Supplementary Note: Mutations in a nanobody CDR2 facing a charged strand of ribosomal protein uL13

The site considered here posed a mixed chemical problem. Its core was a β-strand of the target in which acidic, greasy and basic side chains followed one another closely, flanked by lysine-rich loops and by a helix carrying both charged and greasy residues. A binder had to pair with the strand's backbone, cover its hydrophobic side chains and place each charge opposite a partner rather than beside a like charge. The target was the large ribosomal subunit protein uL13 from a member of the Parcubacteria group, and the binder was a nanobody of 113 residues. Every structure and every outcome below was computed, the binding changes being a structure prediction model's own score of each variant's interface; nothing was measured.

Target sequence: MKNETKKEVIRIDAKNKTLGRLATEIALVLQGKNRPDYAPNKEPNNVVIISNAKRMKITGNKMEDKTYFRHSGYIGNDKHIPMSKIFEKNPGDILRYAVNGMLPKNRLRAKHMKRLKFD
Starting nanobody sequence: DVQLQASGGGSVQAGGSLRLSCVASQNISSFYDMGWYRQVPGSQRERVALIRDYMWAYAGSVEGRFTISRDNAKNSIYLQMNNLKPEDSAVYYCRAESDGVYWGQGTQVTVSS

Predicted complex (target, then binder):
């Protein structure tokens, strides 16, 4: 008997969409909260693929002003990495950070994040 | 009252293509989402494809073979079905959601090996 179910593929186009709006929707879809069979203890059977992350809309002065903390390992030399630097190298990481922060802090969070992919 | 008219079904050989159409009685931009479902006798309807503003969802069994699209000027959505397989044989239904859920009549797709 075949018990395997292929994962549903959900594609989201990030072009001209704001970071906050994207992260909220991605977090809901990764949790399966928009489906009638949602269960808080159950990993959804889907994969979420984001396209055009480099074209997402960053509002205000966030590109220049928002920073991400990185501990350097040197006393007094902690680093704040501007969003623009991360965006240049891997714009998907901006979305990953935002989505991770919106997901409930439980054992499923890491599993949800593994299903988030970028084209 | 919202009415959805699905069409474009038929019989094809495996590997063939079909394009389903769904015409709505109102402007499709008023719907939160629209999609295609299919059903074989004795089973529940399953979602095949969904389209929203900037999101597309596909069942894993059809991903890469089927493409949902919309044409606001014609108040229509479409399902382009390529590389059809016998297991794709089903009655296909168009679905729209706004303040309620609306279904079209089914259109039969039959794929011969």
């Amino acid at each position: 008997m075949k018990n395997e179910t292929k994962k549903e593929v959900i594609r989201i186009d990030a072009k001209n969409k704001t970071l906050g709006r994207l992260a909220t929707e991605i977090a809901l879809v990764l949790q399966g909260k928009n489906r009638p069979d949602y269960a808080p203890n159950k990993e959804p059977n889907n994969v979420v693929i984001i396209s055009n992350a480099k074209r997402m809309k960053i509002t205000g002065n966030k590109m220049e002003d928002k920073t991400y903390f990185r501990h350097s390992g040197y006393i007094g030399n902690d680093k704040h990495i501007p969003m623009s630097k991360i965006f240049e190298k891997n714009p998907g990481d901006i979305l990953r950070y935002a989505v991770n922060g919106m997901l409930p802090k439980n054992r499923l969070r890491a599993k949800h994040m593994k299903r988030l992919k970028f084209d | 009252d919202v009415q959805l008219q699905a069409s474009g079904g038929g019989s094809v050989q495996a590997g063939g293509s079909l394009r389903l159409s769904c015409v709505a009685s109102q402007n499709i931009s008023s719907f939160y989402d629209m999609g295609w479902y299919r059903q074989v006798p004795g089973s529940q309807r399953e979602r095949v494809a969904l389209i929203r503003d900037y999101m597309w969802a596909y069942a894993g069994s059809v991903e890469g073979r089927f493409t949902i699209s919309r044409d606001n000027a014609k108040n229509s959505i479409y399902l382009q079905m390529n590389n059809l397989k016998p297991e794709d044989s089903a009655v296909y239904y168009c679905r729209a959601e706004s303040d309620g859920v609306y279904w079209g009549q089914g259109t039969q797709v039959t794929v011969s090996s």

Numbering was sequential along each chain, so the nanobody positions do not follow an antibody scheme. In the starting model, CDR2 of the binder lay along target residues Glu8 to Asp13. Binder residues Tyr54, Trp56, Tyr58 and Gly60 formed backbone-to-backbone hydrogen bonds with target Asp13, Arg11, Val9 and Lys7 respectively. Around this ladder, binder Arg47, Arg52, Asp53 and Glu63 made salt bridges with target Glu8, Glu25, Lys17 and Arg11. Binder Met55 and Ala57 covered target Ile10, and Met55 also reached Ile12. The starting design was the first parent.

Trial 1. The mutation was Y58K, in CDR2. Binding by the Y58K variant was predicted to trail that of the parent by a wide margin, and the parent was retained. Tyr58 had held target Val9 through a backbone hydrogen bond. With Lys58 the model gave no trustworthy placement of the binder, so no replacement contacts could be read. A likely reason is that a positive charge suited this stretch poorly, with target Arg11 nearby.

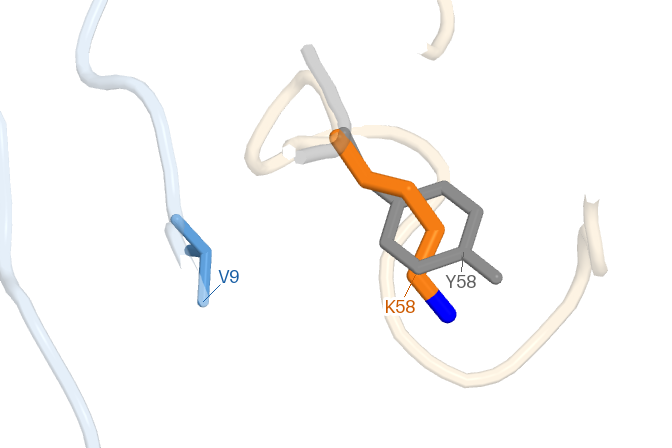
Close-up of Y58K beside target Val9, with the old side chain in gray, the new one in orange and the target residue in blue. These views use one predicted model apiece and draw its polar contacts as dashes; some don't hold up in repeat predictions, and the text doesn't count them.

Trial 2. Two CDR2 mutations were made together, Y54P and A57S. The pair was predicted to leave the binder's hold on the target much looser than the parent's, and neither was kept. Tyr54 had lain against target Ile12, Lys17, Leu22 and Glu25, with a hydrogen bond to Glu25 and a backbone one to Asp13; Ala57 had touched Ile10. No reliable arrangement emerged for the variant. Losing the tyrosine's broad contact surface may have contributed, but the trial could not divide the blame between the two changes.

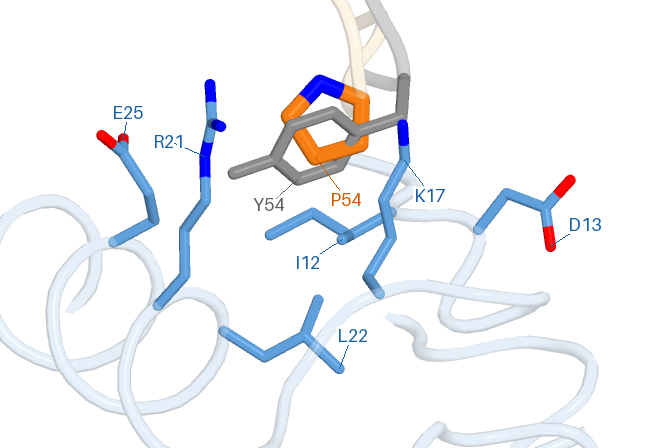
Close-up of Y54P, from the Y54P and A57S variant, with target Ile12, Asp13, Lys17, Arg21, Leu22 and Glu25.

Trial 3. The mutation was Y58F, which removed only the hydroxyl group of the tyrosine in CDR2. Computationally, the binder carrying Y58F bound comparably to the parent, which stayed in place. The backbone hydrogen bond to target Val9 was present before and after. The hydroxyl had made no recorded contact with the target, which probably explains why its removal mattered so little.

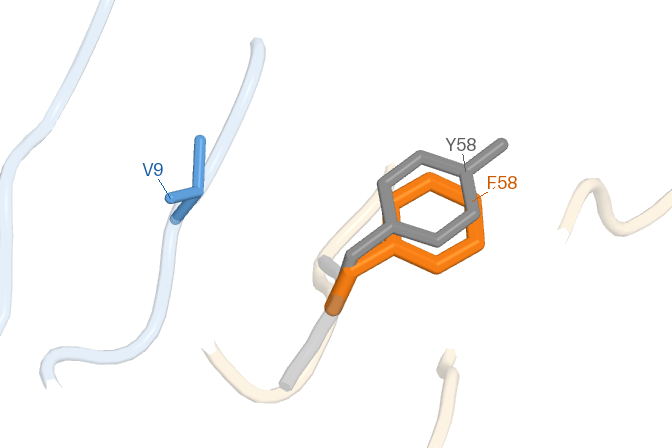
Close-up of Y58F beside target Val9.

Trial 4. Two CDR2 mutations were combined, R52S and Y58G. Binding by this variant was predicted to fall far behind that of the parent, which was unchanged. Arg52 had formed a salt bridge with target Glu25, and Tyr58 the backbone hydrogen bond with Val9. The model could not position the double mutant with confidence. Serine has no charge with which to answer Glu25, and glycine has no side chain at all; either loss could have been responsible, and the trial did not separate them.

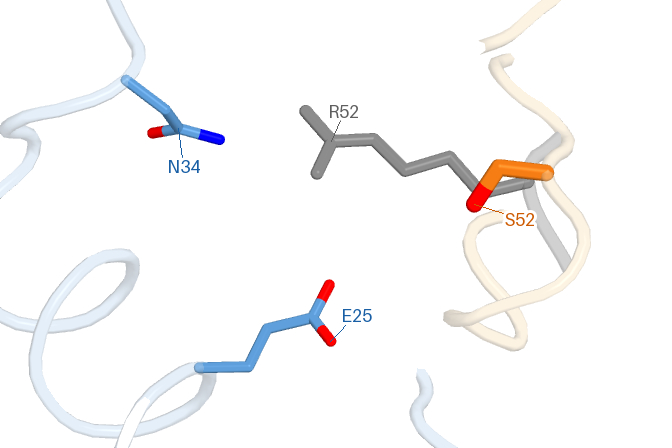
Close-up of R52S, from the R52S and Y58G variant laid onto the earlier design's pose, with target Glu25 and Asn34.

Trial 5. The mutations were Y54H and Y58F, both in CDR2. Together they were predicted to leave the binder's hold on the target tighter than the parent's, and the double mutant became the new parent. His54 kept the backbone hydrogen bond to target Asp13 and the hydrogen bond to Glu25. It rested against Asp13 and Lys17, giving up the tyrosine's contacts with Ile12 and Leu22. Phe58 kept its backbone bond to Val9. Since Y58F alone had been predicted neutral in the same parent, the gain probably came from His54 or from the combination, though Y54H was never tried alone. A smaller polar ring may have suited this charged corner better.

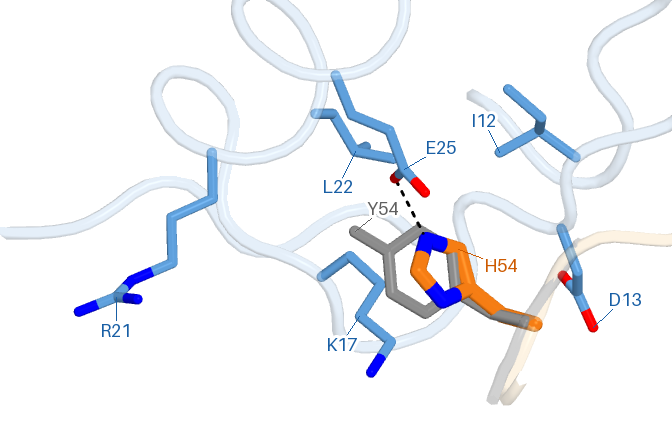
Close-up of Y54H, from the Y54H and Y58F variant, with target Ile12, Asp13, Lys17, Arg21, Leu22 and Glu25.

Trial 6. The mutation was R52F, in CDR2. Computationally, the binder carrying R52F bound far less favorably than the parent, and Arg52 was restored. The arginine had formed a salt bridge with target Glu25. Phenylalanine cannot do so, and the variant had no dependable pose from which to read other contacts. The likeliest reason is the exchange of a matched positive charge for a greasy ring beside an acidic residue.

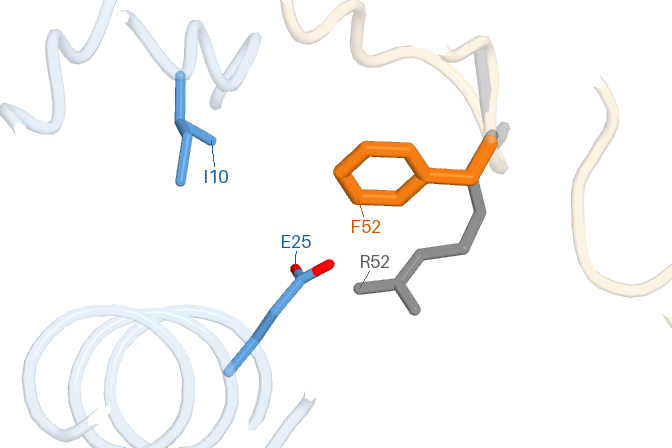
Close-up of R52F, laid onto the earlier design's pose, with target Ile10 and Glu25.

Trial 7. The mutation was D53Y, in CDR2. Binding by the D53Y variant was predicted to trail that of the parent clearly, and the parent carried on. Asp53 had made a salt bridge with target Lys17, whereas Tyr53 found no lasting contact with the target. The loss of a negative charge facing a lysine probably accounts for the result, since the added ring gained nothing visible in return.

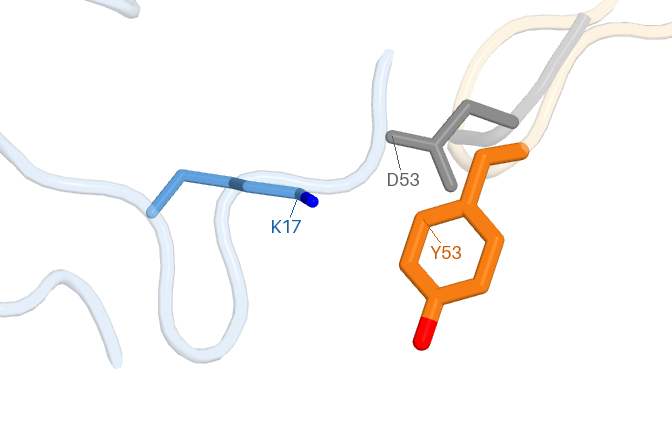
Close-up of D53Y beside target Lys17.

Trial 8. The mutation was H54P, in CDR2. H54P was predicted to leave the hold on the target much looser than in the parent, and His54 stayed. Pro54 retained the backbone hydrogen bond to target Asp13 and some contact with Lys17. It lost the hydrogen bond to Glu25 and the side-chain contact with Asp13. Proline's side chain is nonpolar and cannot hydrogen bond, which plausibly made it a poor substitute among these charged residues.

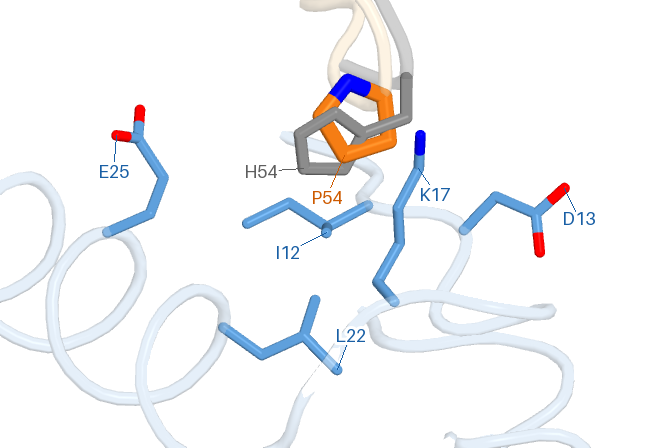
Close-up of H54P with target Ile12, Asp13, Lys17, Leu22 and Glu25.

Trial 9. The mutation was M55T, in CDR2. Computationally, the binder carrying M55T bound much less favorably than the parent, so Met55 remained. The methionine had covered target Ile10 and Ile12. Thr55 still touched Ile12 and gained a hydrogen bond to Glu25, but its contact with Ile10 was gone. The new polar contact evidently did not compensate in the model, perhaps because threonine is smaller and less greasy than methionine.

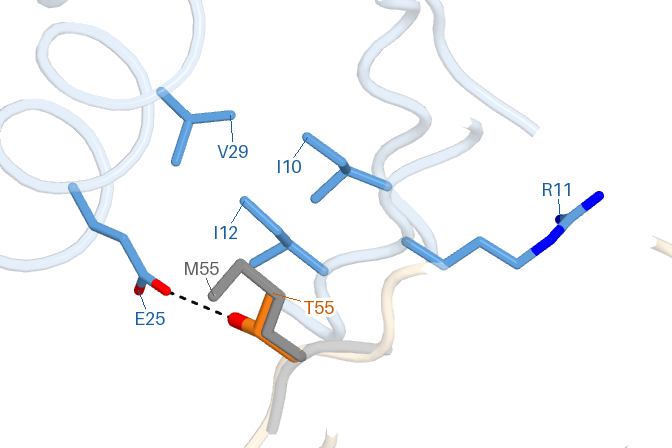
Close-up of M55T with target Ile10, Arg11, Ile12, Glu25 and Val29.

Trial 10. The mutation was F58R, in CDR2. Binding by the F58R variant was predicted to fall well short of that of the parent, which was kept. The backbone hydrogen bond to target Val9 survived the change. The arginine side chain, however, sat close to target Arg11, and repulsion between these two positive charges is the probable cause.

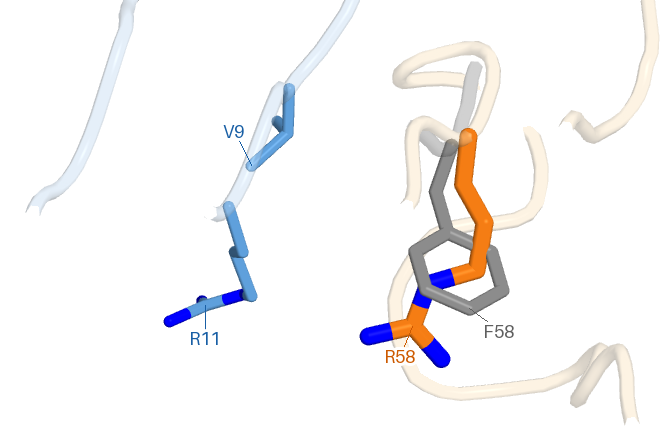
Close-up of F58R with target Val9 and Arg11.

Trial 11. The mutation was M55I, in CDR2. M55I was predicted to leave the hold on the target tighter than in the parent, and it was carried forward. Ile55 lay against target Ile12 and Glu25, while the methionine had covered Ile10 and Ile12. Elsewhere, binder Arg52 lost its salt bridge with Glu25. The contact list alone therefore does not explain the predicted gain; a compact, branched greasy side chain may simply have fitted better against Ile12.

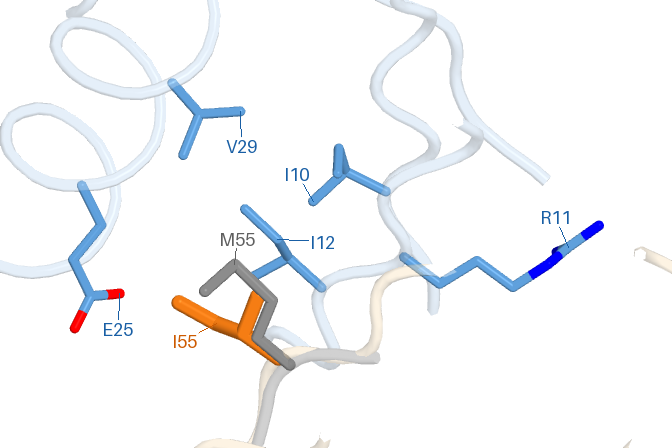
Close-up of M55I with target Ile10, Arg11, Ile12, Glu25 and Val29.

Trial 12. The mutation was A57I, in CDR2. Computationally, the binder carrying A57I bound favorably compared with the parent, and it became the next parent. Ala57 had made only glancing contact with target Glu8, Val9 and Ile10. Ile57 settled firmly against Glu8 and Ile10. The larger greasy side chain probably covered more of the hydrophobic surface at Ile10 than the alanine's single methyl group could.

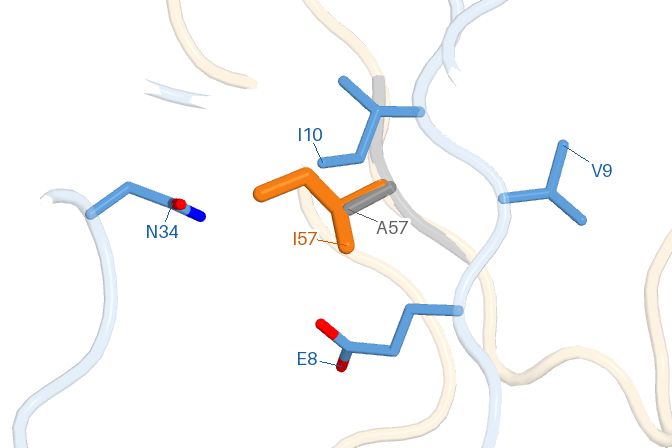
Close-up of A57I with target Glu8, Val9, Ile10 and Asn34.

Trial 13. The mutation was F58Q, in CDR2. Binding by the F58Q variant was predicted to be plainly weaker than that of the parent, and Phe58 was retained. The backbone hydrogen bond to target Val9 was the only listed contact both before and after, so the contacts do not account for the drop. The exchange of an aromatic ring for a polar chain is the obvious chemical difference.

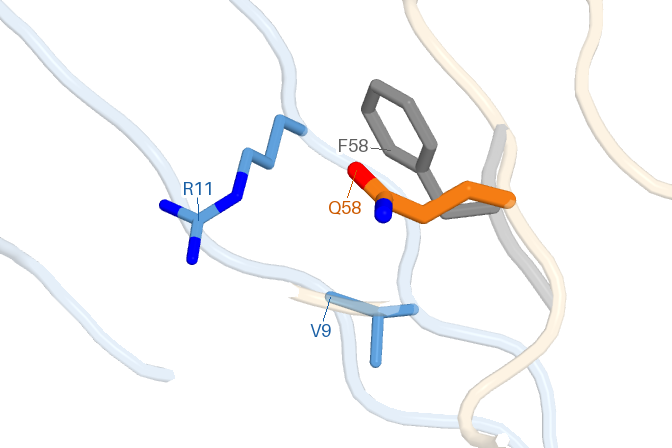
Close-up of F58Q with target Val9 and Arg11.

Trial 14. Two CDR2 mutations were made together, I55V and I57D. The pair was predicted to leave the hold on the target far looser than in the parent, and both were dropped. Ile55 had rested on target Ile12, and Ile57 on Glu8 and Ile10. The variant could not be placed with any assurance. Asp57 would have put a negative charge where the parent's isoleucine touched Glu8, a plausible source of trouble, but the share due to I55V remained unknown.

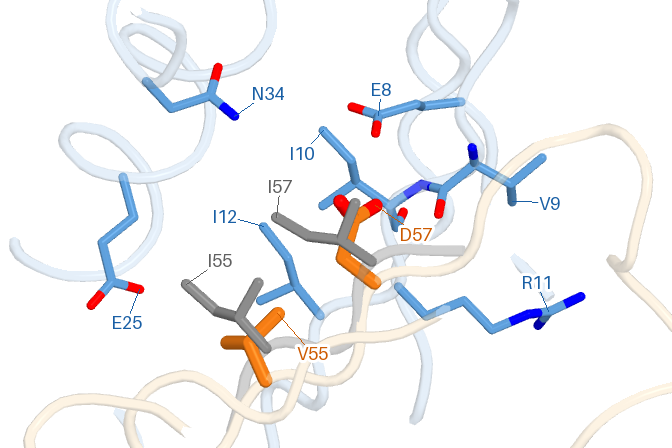
Close-up of I55V and I57D, laid onto the earlier design's pose, with target Glu8, Val9, Ile10, Arg11, Ile12, Glu25 and Asn34.

Trial 15. The mutations were H54R and I57N, again both in CDR2. Computationally, the binder carrying the two bound far less favorably than the parent, which stood. His54 had contacted target Asp13, Lys17 and Glu25, and Ile57 had covered Glu8 and Ile10. The model offered no credible pose for the variant. Arginine brought a positive charge towards Lys17, and asparagine replaced a greasy side chain with a polar one; either or both may have been at fault.

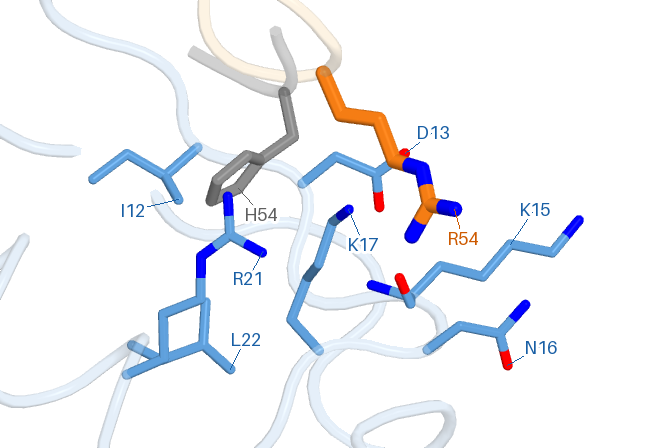
Close-up of H54R, from the H54R and I57N variant laid onto the earlier design's pose, with target Ile12, Asp13, Lys15, Asn16, Lys17, Arg21 and Leu22.

Trial 16. The mutation was I55Y, in CDR2. Binding by the I55Y variant was predicted to trail that of the parent, and Ile55 was kept. Tyr55 made more contacts of its own than the isoleucine, touching target Ile10, Ile12, Glu25 and Val29 and hydrogen bonding to Asn34. Its neighbors paid for this: binder Asp53 lost a salt bridge with Arg21, and His54 lost its contact with Asp13. The bulk of the tyrosine probably disturbed them.

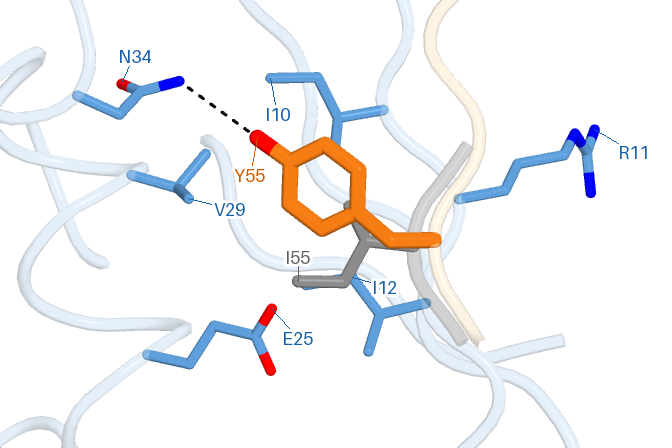
Close-up of I55Y with target Ile10, Arg11, Ile12, Glu25, Val29 and Asn34.

Trial 17. The mutation was F58L, in CDR2. F58L was predicted to leave the hold on the target looser than in the parent, and Phe58 stayed. The backbone hydrogen bond to target Val9 was again unchanged, so the recorded contacts give no reason. Leucine is greasy but not aromatic, which suggests that the ring itself was of value here.

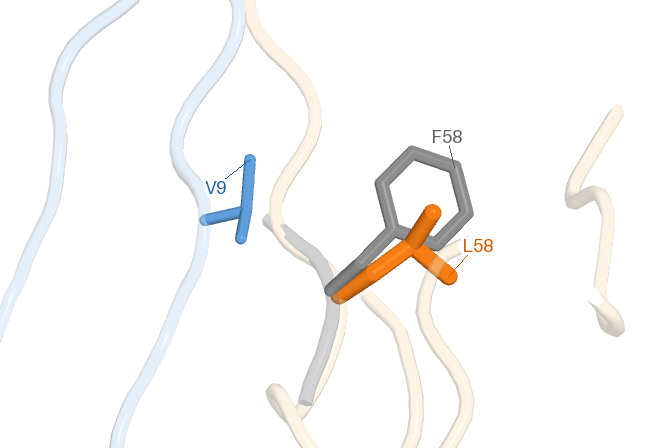
Close-up of F58L beside target Val9.

The best design overall was thus the parent established in trial 12, which carried Y54H, M55I, A57I and Y58F. Its binding was predicted to be far stronger than that of the starting design, and its modelled interface was a confident one.

Final nanobody sequence: DVQLQASGGGSVQAGGSLRLSCVASQNISSFYDMGWYRQVPGSQRERVALIRDHIWIFAGSVEGRFTISRDNAKNSIYLQMNNLKPEDSAVYYCRAESDGVYWGQGTQVTVSS

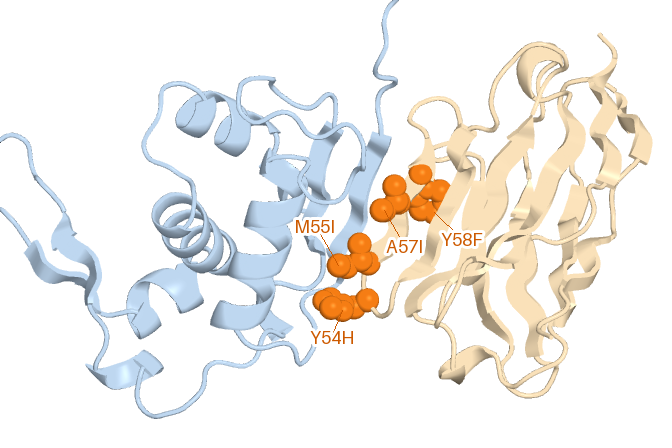
The whole final complex, with the target in pale blue, the binder in pale orange and the side chains that differ from the start as orange spheres.

Taken together, the predictions favored a binder whose CDR2 paired with the target strand from Lys7 to Asp13 through the backbones of residues 54, 56, 58 and 60. That pairing was not sufficient, since several variants that kept the bond at 54 or 58 were still predicted to bind less well.

At position 55, the predictions favored a compact greasy side chain against target Ile12: isoleucine was preferred to methionine, while threonine and the bulky tyrosine both fared worse. At position 57, isoleucine was preferred to alanine beside Ile10. Serine, aspartate and asparagine appeared there only in poorly ranked pairs, so the case against polar residues is suggestive rather than proven.

Position 58 called for an aromatic ring. Tyrosine and phenylalanine were nearly equivalent, leucine and glutamine were worse, and lysine and arginine were much worse, in keeping with the nearness of target Arg11. At position 54, histidine appeared to suit the surroundings of Asp13, Lys17 and Glu25, whereas proline was best avoided; arginine failed only in company with another mutation.

Among the charged positions, an acidic residue at 53 was favored opposite Lys17 and Arg21. Arginine at 52 was favored over phenylalanine in an earlier parent, although its salt bridge with Glu25 was later lost without a predicted penalty, so its role in the final design is uncertain. Arg47 and Glu63, facing target Glu8 and Arg11, were never varied; their matched charges are sensible to keep, but their importance was not tested.